# Fitting an antibody to the loops of a Novosphingobium protein

A site built largely from loops poses a mixed chemical problem. Its backbone amides and carbonyls need hydrogen-bond partners once water is displaced, its acidic side chains are costly to bury unpaired, and the nonpolar groups between them suit a close-fitting cover. The target here, an immunity protein 35 domain-containing protein from an unclassified Novosphingobium, presents such a surface to an antibody Fv.

Target sequence: MSSRRAPIPPLMLELSKLIVQIYRRQTMRRAFASFLVEKEREMGEHLSLAKGPDRLSTGWVFYYQSRAYVETSSINEMLVGHGPVIVADDGRVIEGSSMDRDPEEMLKR

Starting antibody: VH: EVKLLESGGGLVKPGGSLKLSCTASGITLDEGRQSWVRQIPEKRLEWVASISSLGKARYPDSVAGRFTISRDNVRNILYLQMSSLRSEDTALYYCARGQFLEYWGQGTLVTVSS VL: DIVMTQAAFSNPVTLGTSASISCRSTKSLVFMGVINALYWYLQKPGQSPQLLIYQASNRASGVPNRFSSSGSGTDFTLRISRVEAEDVGVYYCAQLLEYPYTFGGGTKLEIK

Co-folded model of the target and the binder:
Amino acid sequence: MSSRRAPIPPLMLELSKLIVQIYRRQTMRRAFASFLVEKEREMGEHLSLAKGPDRLSTGWVFYYQSRAYVETSSINEMLVGHGPVIVADDGRVIEGSSMDRDPEEMLKR
Amino acid sequence: EVKLLESGGGLVKPGGSLKLSCTASGITLDEGRQSWVRQIPEKRLEWVASISSLGKARYPDSVAGRFTISRDNVRNILYLQMSSLRSEDTALYYCARGQFLEYWGQGTLVTVSS
Amino acid sequence: DIVMTQAAFSNPVTLGTSASISCRSTKSLVFMGVINALYWYLQKPGQSPQLLIYQASNRASGVPNRFSSSGSGTDFTLRISRVEAEDVGVYYCAQLLEYPYTFGGGTKLEIK
């Protein structure tokens, strides 16, 4: 028979949930930052987060653009041809294409 | 006011080399994408090179390995080095600026003929 | 490569009437669900190309509102209401969605 543990006090339980949420957010943001650094090298453009992260059922969606577009809103600086980026709760990074419209469908991949 | 002016075109034999220049005023070339586009008169436009803000060069297969795009940020000049030229490279060469090719020069003529 | 297709000539039009110019791509040009990476250029006789329409529906600075564009995905139309003599030239569509960038063969606007 397994031994019984003392119940966790209600305040300690709420703190542990908060710590897990902070860790998940930090882990998710680091994954996107690493993706973006590699994408900057690949594209030859300075890039920035344009929209998000937005919560999905089991992940987060990010949208990026050129830094110049994010800073100035000038349509002349807008990059095209790329898509949304998903960081799933399991740590996968899923790069979308210009054809991807529904981030929830991207999670099913 | 943005002005682009191409130069360096001329007559060259097949297998030869030529270096085109594009001078710019009213913009700094290192602030965005710069491109070369060519046109046989009264015929289609063909993109032949782009250089990104951070210096990444791209080319179609028709010129890859023969053409090199570069820029001199001190002099504010865009270049196209053309090597191993062929008769099908005969065209009017435009320099263009922007993500939408929104600014165009007047073009410089390259003729590749024996 | 994405192939862009245009007819070489428009139907001839009388000055002051409307013209339509079609463009078709072999691949959808949709970006982020709502933006179409399709561009229209006008090359007037003896001039370099000039941008008319960006992202399928937006007029470039200084372009009159009698120029409009419609379509999405693979089929696009440039419309010119009240055609003027200054509108004569060759109209090119282009996709700037992915490398290599490609242009249509151009459509020459003809006046009756």

All structures and effects on binding described here are computed, and none has been measured. H: and L: mark the antibody's heavy and light chains, while unprefixed residues belong to the target. Numbering runs sequentially along each chain. Each mutant is made from, and compared with, the current lead, meaning the best design so far.

## Mutant 1

The starting antibody has no reliably modelled position on the target. What does H:S53→K, in CDR-H2, do?

Result: The swap is predicted to boost binding greatly, and this mutant becomes the current lead. The antibody now has a defined placement, with H:K53 forming a salt bridge to E77. Lysine supplies the reach and positive charge that serine lacks, which plausibly anchors the loop beside this acidic helix residue.

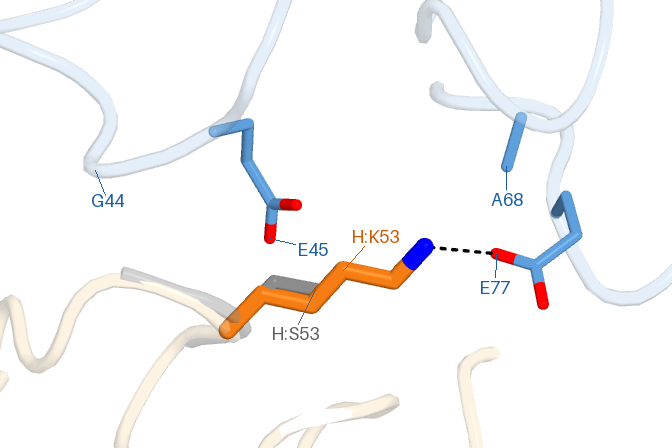
H:S53→K is shown with the old side chain in gray, the new one in orange, and target residues G44, E45, A68 and E77 in blue. Only one of the repeated predictions is pictured each time, with dashes for its possible hydrogen bonds; the discussion ignores those that don't recur across predictions.

## Mutant 2

How does enlarging a nonpolar CDR-L1 residue with L:V30→F affect the design?

Result: It outperforms the current lead in silico and is carried forward. Like valine, phenylalanine only grazes S98 and M99. Nearby, however, L:M32 gains packing against G83, P84 and S98, while L:S28 eases away from M99. The benefit may therefore come indirectly, from how the loop sits.

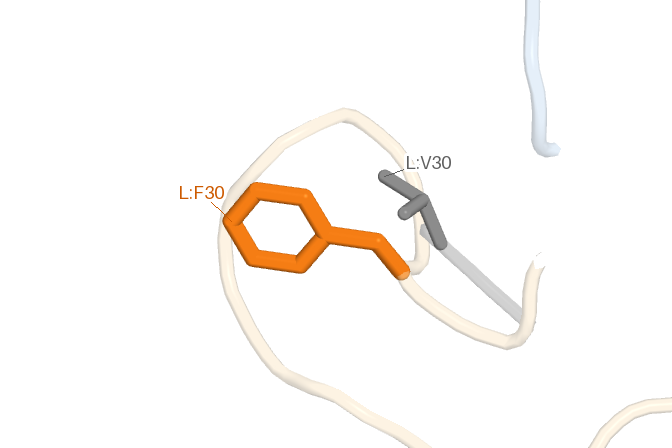
L:V30→F is shown with no target residue near enough to draw.

## Mutant 3

What follows from combining H:L54→Y, L:S28→D, L:G33→D and L:I35→R?

Result: The calculation strongly disfavors the set, which is dropped. In the current lead, H:L54 lies against G44, E45 and H46, and L:I35 covers M78 and V80. The other two positions only skim the target. The mutant cannot be placed reliably. Putting arginine against a nonpolar patch is one possible cause, but no swap is isolated.

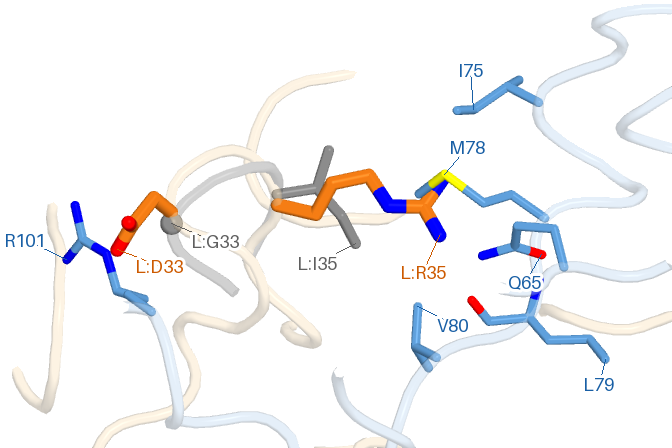
L:I35→R and L:G33→D are overlaid on the earlier pose, near M78, V80 and R101.

## Mutant 4

How do H:K53→A, H:G98→S, L:F31→Y and L:V34→S fare together?

Result: This mutant scores far below the current lead, and no dependable complex emerges. Alanine cannot keep the salt bridge to E77, and tyrosine adds a hydroxyl to a ring that rested against V80, G81, H82 and S98. Either could matter, as could the swaps at H:G98 and L:V34, although neither had a steady target contact.

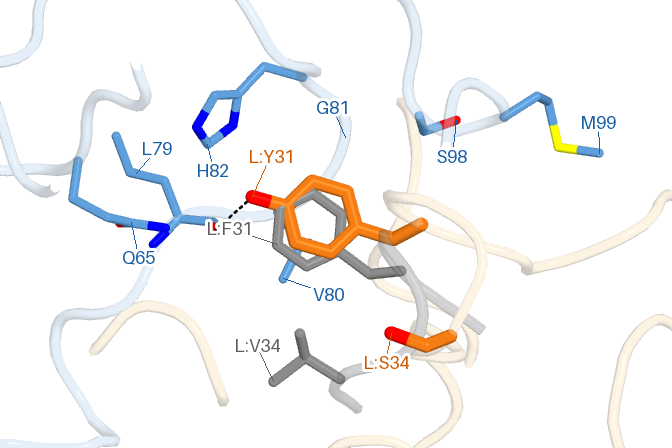
L:F31→Y and L:V34→S appear with target residues including V80, G81, H82 and S98.

## Mutant 5

What happens when H:L54→Q puts an amide into CDR-H2?

Result: Binding is predicted to diminish sharply, so leucine stays. H:L54 makes a backbone-to-backbone hydrogen bond with G44 and packs along G44, E45 and H46. With glutamine, the antibody's placement becomes uncertain. Glutamine could make the same backbone bond in principle, which suggests that leucine's shape and nonpolar surface help seat the loop.

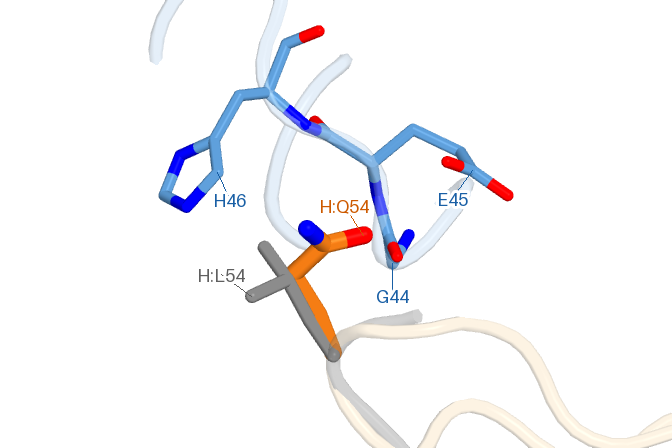
H:L54→Q is superimposed on the earlier pose beside G44, E45 and H46.

## Mutant 6

What is the effect of trading charge for hydrocarbon with H:K53→L?

Result: The swap is predicted to be very harmful and is not kept. The E77 salt bridge disappears, and leucine merely brushes G44, E45 and H46. Across the interface, L:M32 loses its backbone hydrogen bond with S98, so the charge pair may help position the whole Fv.

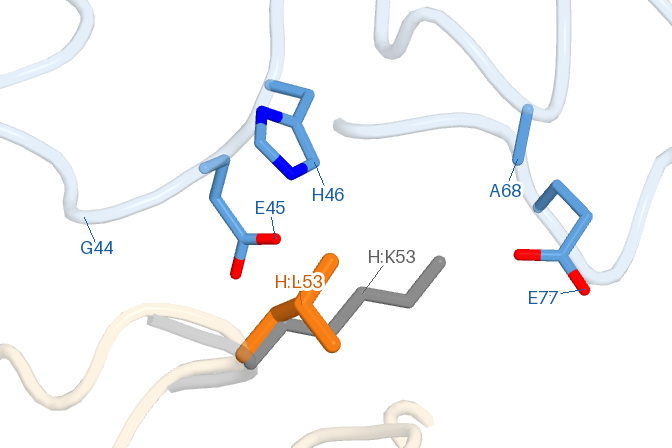
H:K53→L is drawn with G44, E45, H46, A68 and E77.

## Mutant 7

H:Q99→N shortens a CDR-H3 side chain by one methylene. How does it compare?

Result: It scores above the current lead and takes its place. Glutamine hydrogen-bonds to the backbone of N76 and M78, whereas asparagine keeps only the N76 bond. H:F100 gains packing against I75, and L:I35 loses its packing with M78 and V80. The shorter amide may let CDR-H3 settle closer, but these mixed changes do not clearly explain the gain.

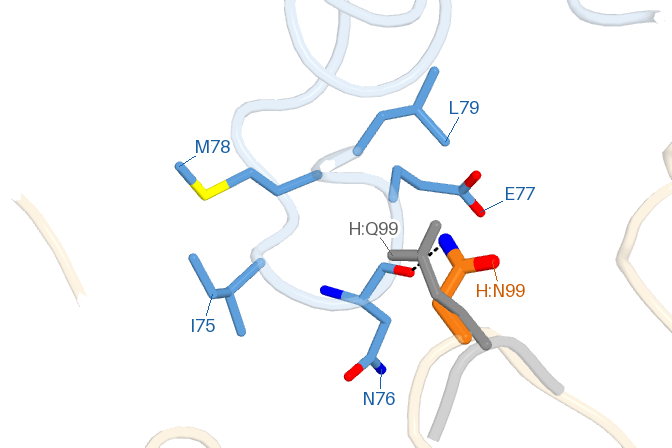
H:Q99→N is shown alongside the target stretch from I75 to L79.

## Mutant 8

What comes of H:Q34→N, H:F100→Q, L:F31→W and L:M32→L?

Result: The calculation favors this combination, and all four swaps enter the current lead. L:W31 keeps the old ring's packing with M78, V80, G81, H82 and S98 and adds a hydrogen bond to the H82 backbone, something an indole NH can offer and a phenyl ring cannot. H:Q100 exchanges packing against I75 and N76 for a hydrogen bond to N76. L:L32 retains methionine's contacts except Y63, and H:N34, like its predecessor, has no lasting target contact.

Elsewhere, H:N99 gains a bond to the M78 backbone, while the H:R33 salt bridge to E45 and the L:L97 contact with V80 are lost. The new hydrogen bonds may account for the gain, though no single swap can be credited.

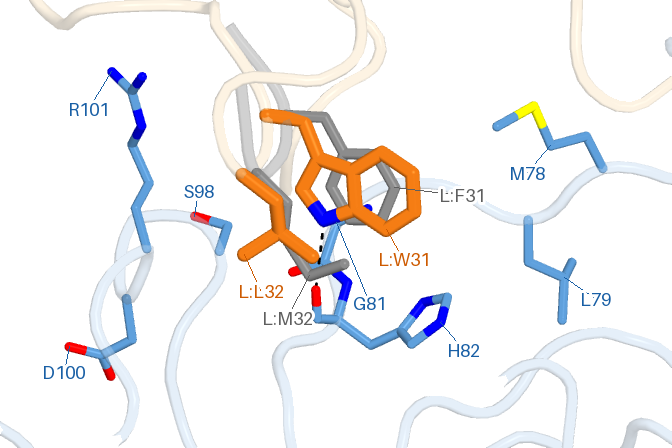
L:F31→W and L:M32→L appear near M78, G81, H82 and S98.

## Mutant 9

How does the design respond to H:L101→K, L:W31→F, L:L32→M and L:A60→E?

Result: It underperforms in silico by a wide margin and is set aside. L:F31 lacks tryptophan's H82 hydrogen bond and M78 packing, while L:M32 picks up Y63 but lets go of P84 and S98. The other swapped positions stay off the target. H:N99 also loses its bonds to the target backbone. New contacts elsewhere with E45 and N76 apparently fail to compensate.

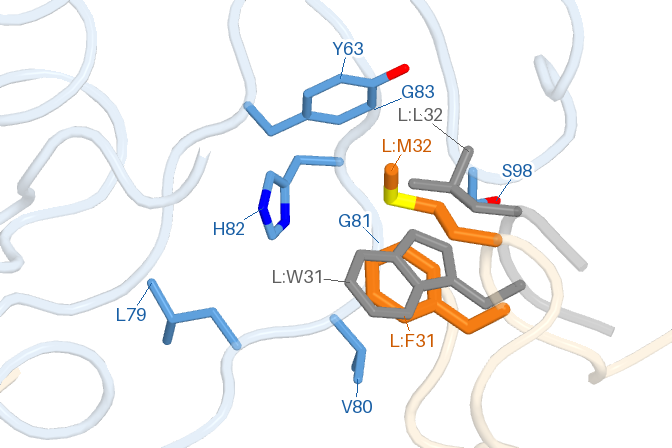
L:W31→F and L:L32→M are drawn near Y63, V80, H82, G83 and S98.

## Mutant 10

Where do H:N99→Q, L:F30→L, L:W31→F and L:L32→R leave the design?

Result: It scores well below the current lead, which is retained. L:F31 again gives up the H82 bond and M78 packing. L:R32 keeps the backbone bond with S98 but lies against Y63 instead of G83, P84 and S98. H:Q99 bonds to the backbone of E77 in place of N76 and M78, and L:L30 remains peripheral. The losses shared with mutant 9 suggest that tryptophan matters, without proving it.

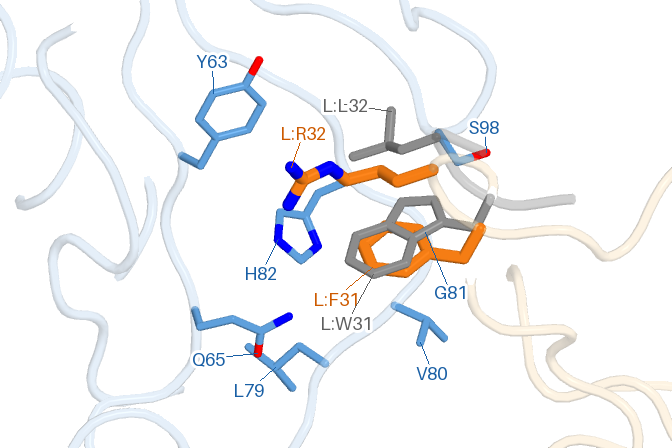
L:W31→F and L:L32→R are shown with Y63, V80, H82 and S98 among the target residues.

## Mutant 11

What does a long, charged side chain do in CDR-L1 with L:A37→K?

Result: A large loss of binding is predicted, and alanine stays. L:A37 just reaches V80, while the lysine mutant has no trustworthy placement. Lysine probably crowds this spot or brings an unpaired charge against nonpolar surface.

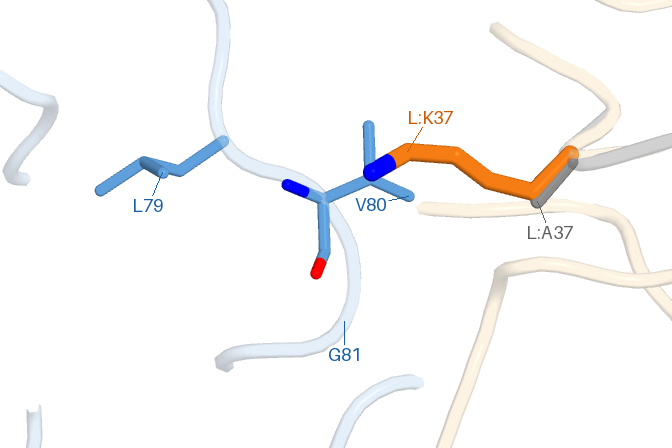
L:A37→K is laid onto the earlier pose next to L79, V80 and G81.

## Mutant 12

How does H:R58→V, in CDR-H2, turn out?

Result: The swap is predicted to be harmless but offers no clear gain, so it is not adopted. Arginine only skims E42 and M43, and valine makes no steady contact. H:R33 pairs with E45 and H:S52 bonds to the M43 backbone, with little net effect. The charge of H:R58 seems dispensable despite its acidic neighbor.

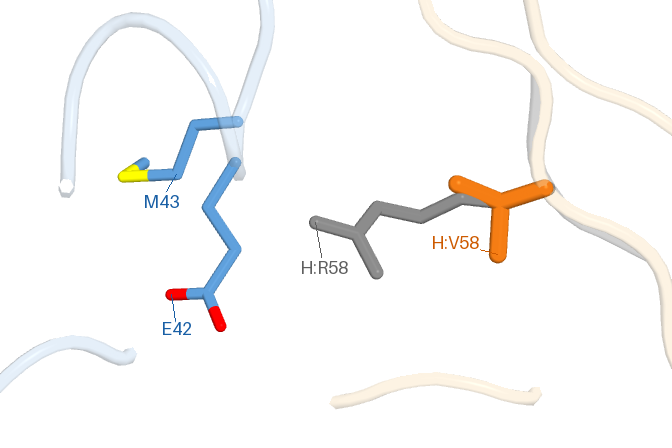
H:R58→V appears beside E42 and M43.

## Mutant 13

What happens when H:K53→G removes the side chain altogether?

Result: The mutant underperforms in silico, and lysine remains. Glycine loses the E77 salt bridge and scarcely meets G44 and E45. H:Q100 also loses its bond to N76, and L:L32 slips off G83 and P84. New polar contacts from H:R33, H:R58 and H:N99 do not appear to replace what lysine provides.

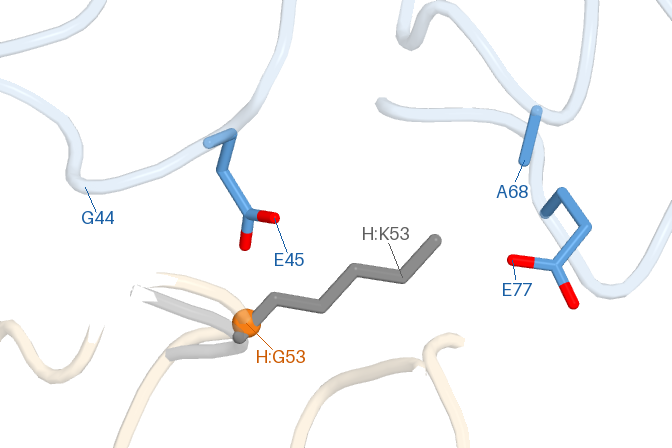
H:K53→G is shown with G44, E45, A68 and E77.

## Mutant 14

How does a carboxylate fare in CDR-H2 with H:L54→D?

Result: The calculation disfavors it, leaving the current lead unchanged. Aspartate preserves the backbone bond and packing with G44 and adds a hydrogen bond to H46, but it no longer packs against E45 and H46. The new bond seems worth less than leucine's broader cover, and a negative charge near E45 may add to the cost.

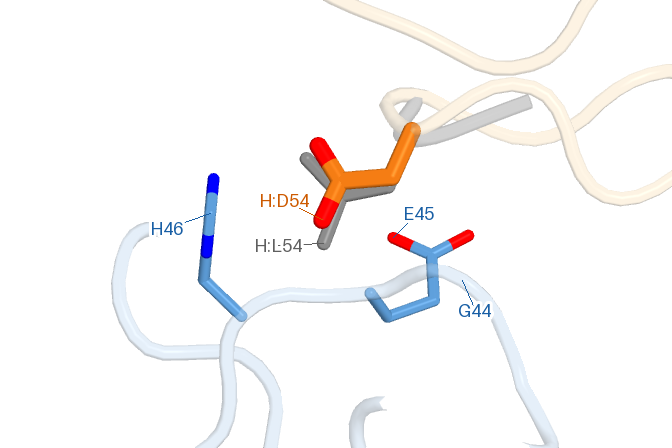
H:L54→D is drawn next to G44, E45 and H46.

## Mutant 15

What does the branched side chain introduced by L:A37→V change?

Result: This mutant scores about level with the current lead and is not carried forward. Valine turns a glancing contact with V80 into packing. L:I35 gains M78 and H:R33 pairs with E45, while L:L32 loses G83. Read with mutant 11, this suggests room for a small nonpolar group but little reward for filling it.

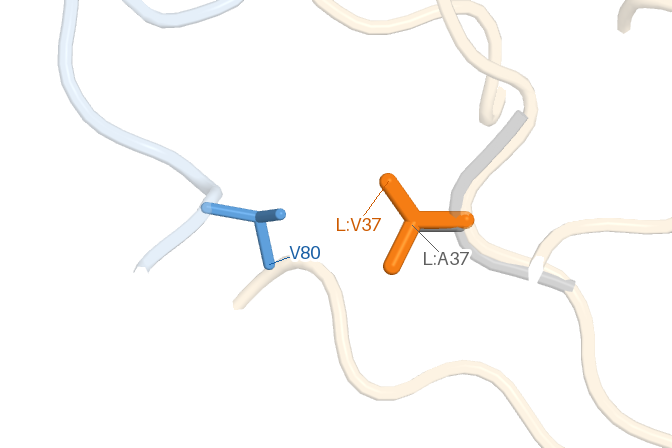
L:A37→V is shown with V80.

## Mutant 16

What is the combined effect of H:L54→T, L:L32→M, L:I35→Y and L:L96→I?

Result: The set is predicted to be severely harmful and is discarded. It alters the residues that cover G44 to H46 (H:L54), G83, P84 and S98 (L:L32), and V80 (L:I35 and, marginally, L:L96). No reliable complex remains to inspect. Disturbing both chains' packing at once is a plausible cause, but the blame cannot be divided.

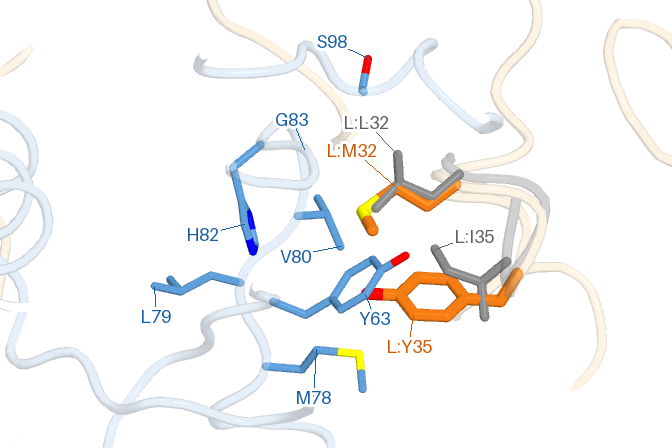
L:L32→M and L:I35→Y appear near Y63, M78, V80, G83 and S98.

## Mutant 17

What does adding a hydroxyl through L:F30→Y do?

Result: Predicted binding is essentially unchanged, and phenylalanine stays. Both rings make only passing contact with M99 and R101, so the hydroxyl probably remains in water at the rim of the interface.

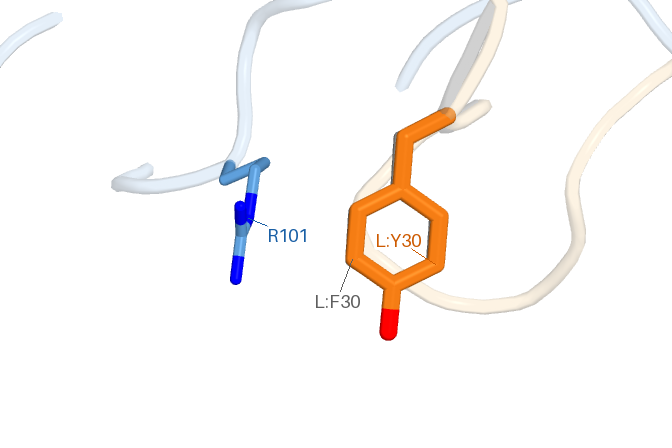
L:F30→Y is drawn beside R101.

## Mutant 18

How do H:K53→R, H:R58→G, H:Q100→G and L:F30→W perform as a group?

Result: They are predicted to diminish binding and are not kept. H:R53 maintains the E77 salt bridge and L:W30 gains packing against R101, but neither glycine holds a target contact, and the H:Q100 bond to N76 is gone. That loss, or added loop flexibility, may outweigh the contacts gained here and elsewhere. Arginine's own effect is unresolved.

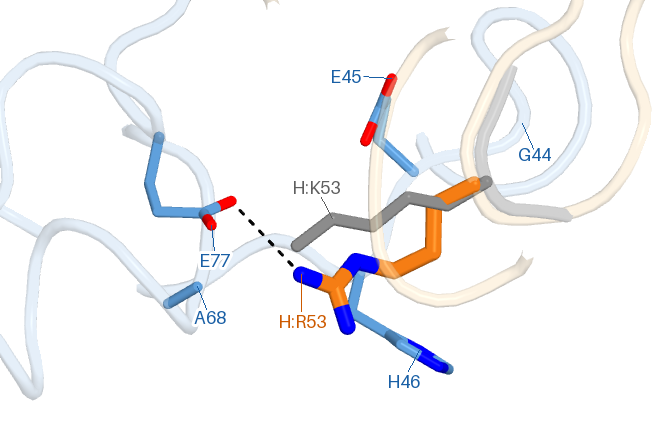
H:K53→R is shown with G44, E45, H46, A68 and E77.

## The resulting design

Mutant 8 is the best design overall. It far outperforms the starting antibody in silico and has a confidently predicted interface. It carries H:Q34→N, H:S53→K, H:Q99→N, H:F100→Q, L:V30→F, L:F31→W and L:M32→L.

Final sequence: VH: EVKLLESGGGLVKPGGSLKLSCTASGITLDEGRNSWVRQIPEKRLEWVASISKLGKARYPDSVAGRFTISRDNVRNILYLQMSSLRSEDTALYYCARGNQLEYWGQGTLVTVSS VL: DIVMTQAAFSNPVTLGTSASISCRSTKSLFWLGVINALYWYLQKPGQSPQLLIYQASNRASGVPNRFSSSGSGTDFTLRISRVEAEDVGVYYCAQLLEYPYTFGGGTKLEIK

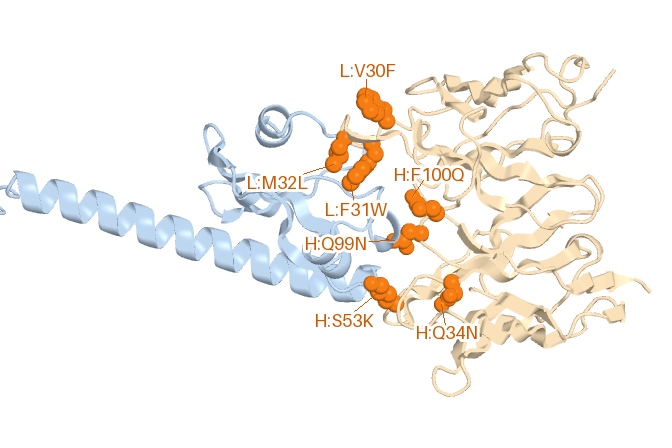
The final complex is shown with the target in pale blue, the antibody in pale orange, and side chains that differ from the start as orange spheres.

## What this target wants from a binder

In CDR-H2, the predictions favor a long, positive side chain that reaches E77, as H:K53 does. Next to it they favor the nonpolar H:L54, lying along G44 to H46 and bonding to the G44 backbone. H:S52 and H:K56 extend this patch at G44 and M43. In CDR-H3, the short amide of H:N99 suits the backbone of N76 and M78. H:Q100 also bonds to N76, though its value is never isolated.

On the light chain, the favored arrangement spreads a large aromatic hydrogen-bond donor, L:W31, over M78, V80, G81, H82 and S98, and sets the aliphatic L:L32 against G83, P84 and S98. Both preferences rest on combined swaps. L:I35 covers V80, L:Y54 and L:Q55 meet I75, and L:L97 meets S98. At the rim, L:F30 is preferred to valine, and tyrosine serves about equally.

The predictions argue against removing the charge of H:K53, replacing H:L54 with a polar residue, or putting lysine in place of L:A37 beside V80. They also give no reason to chase contacts for their own sake: the H:R33 salt bridge to E45 returns in several mutants, and none of them scores above the design that lacks it.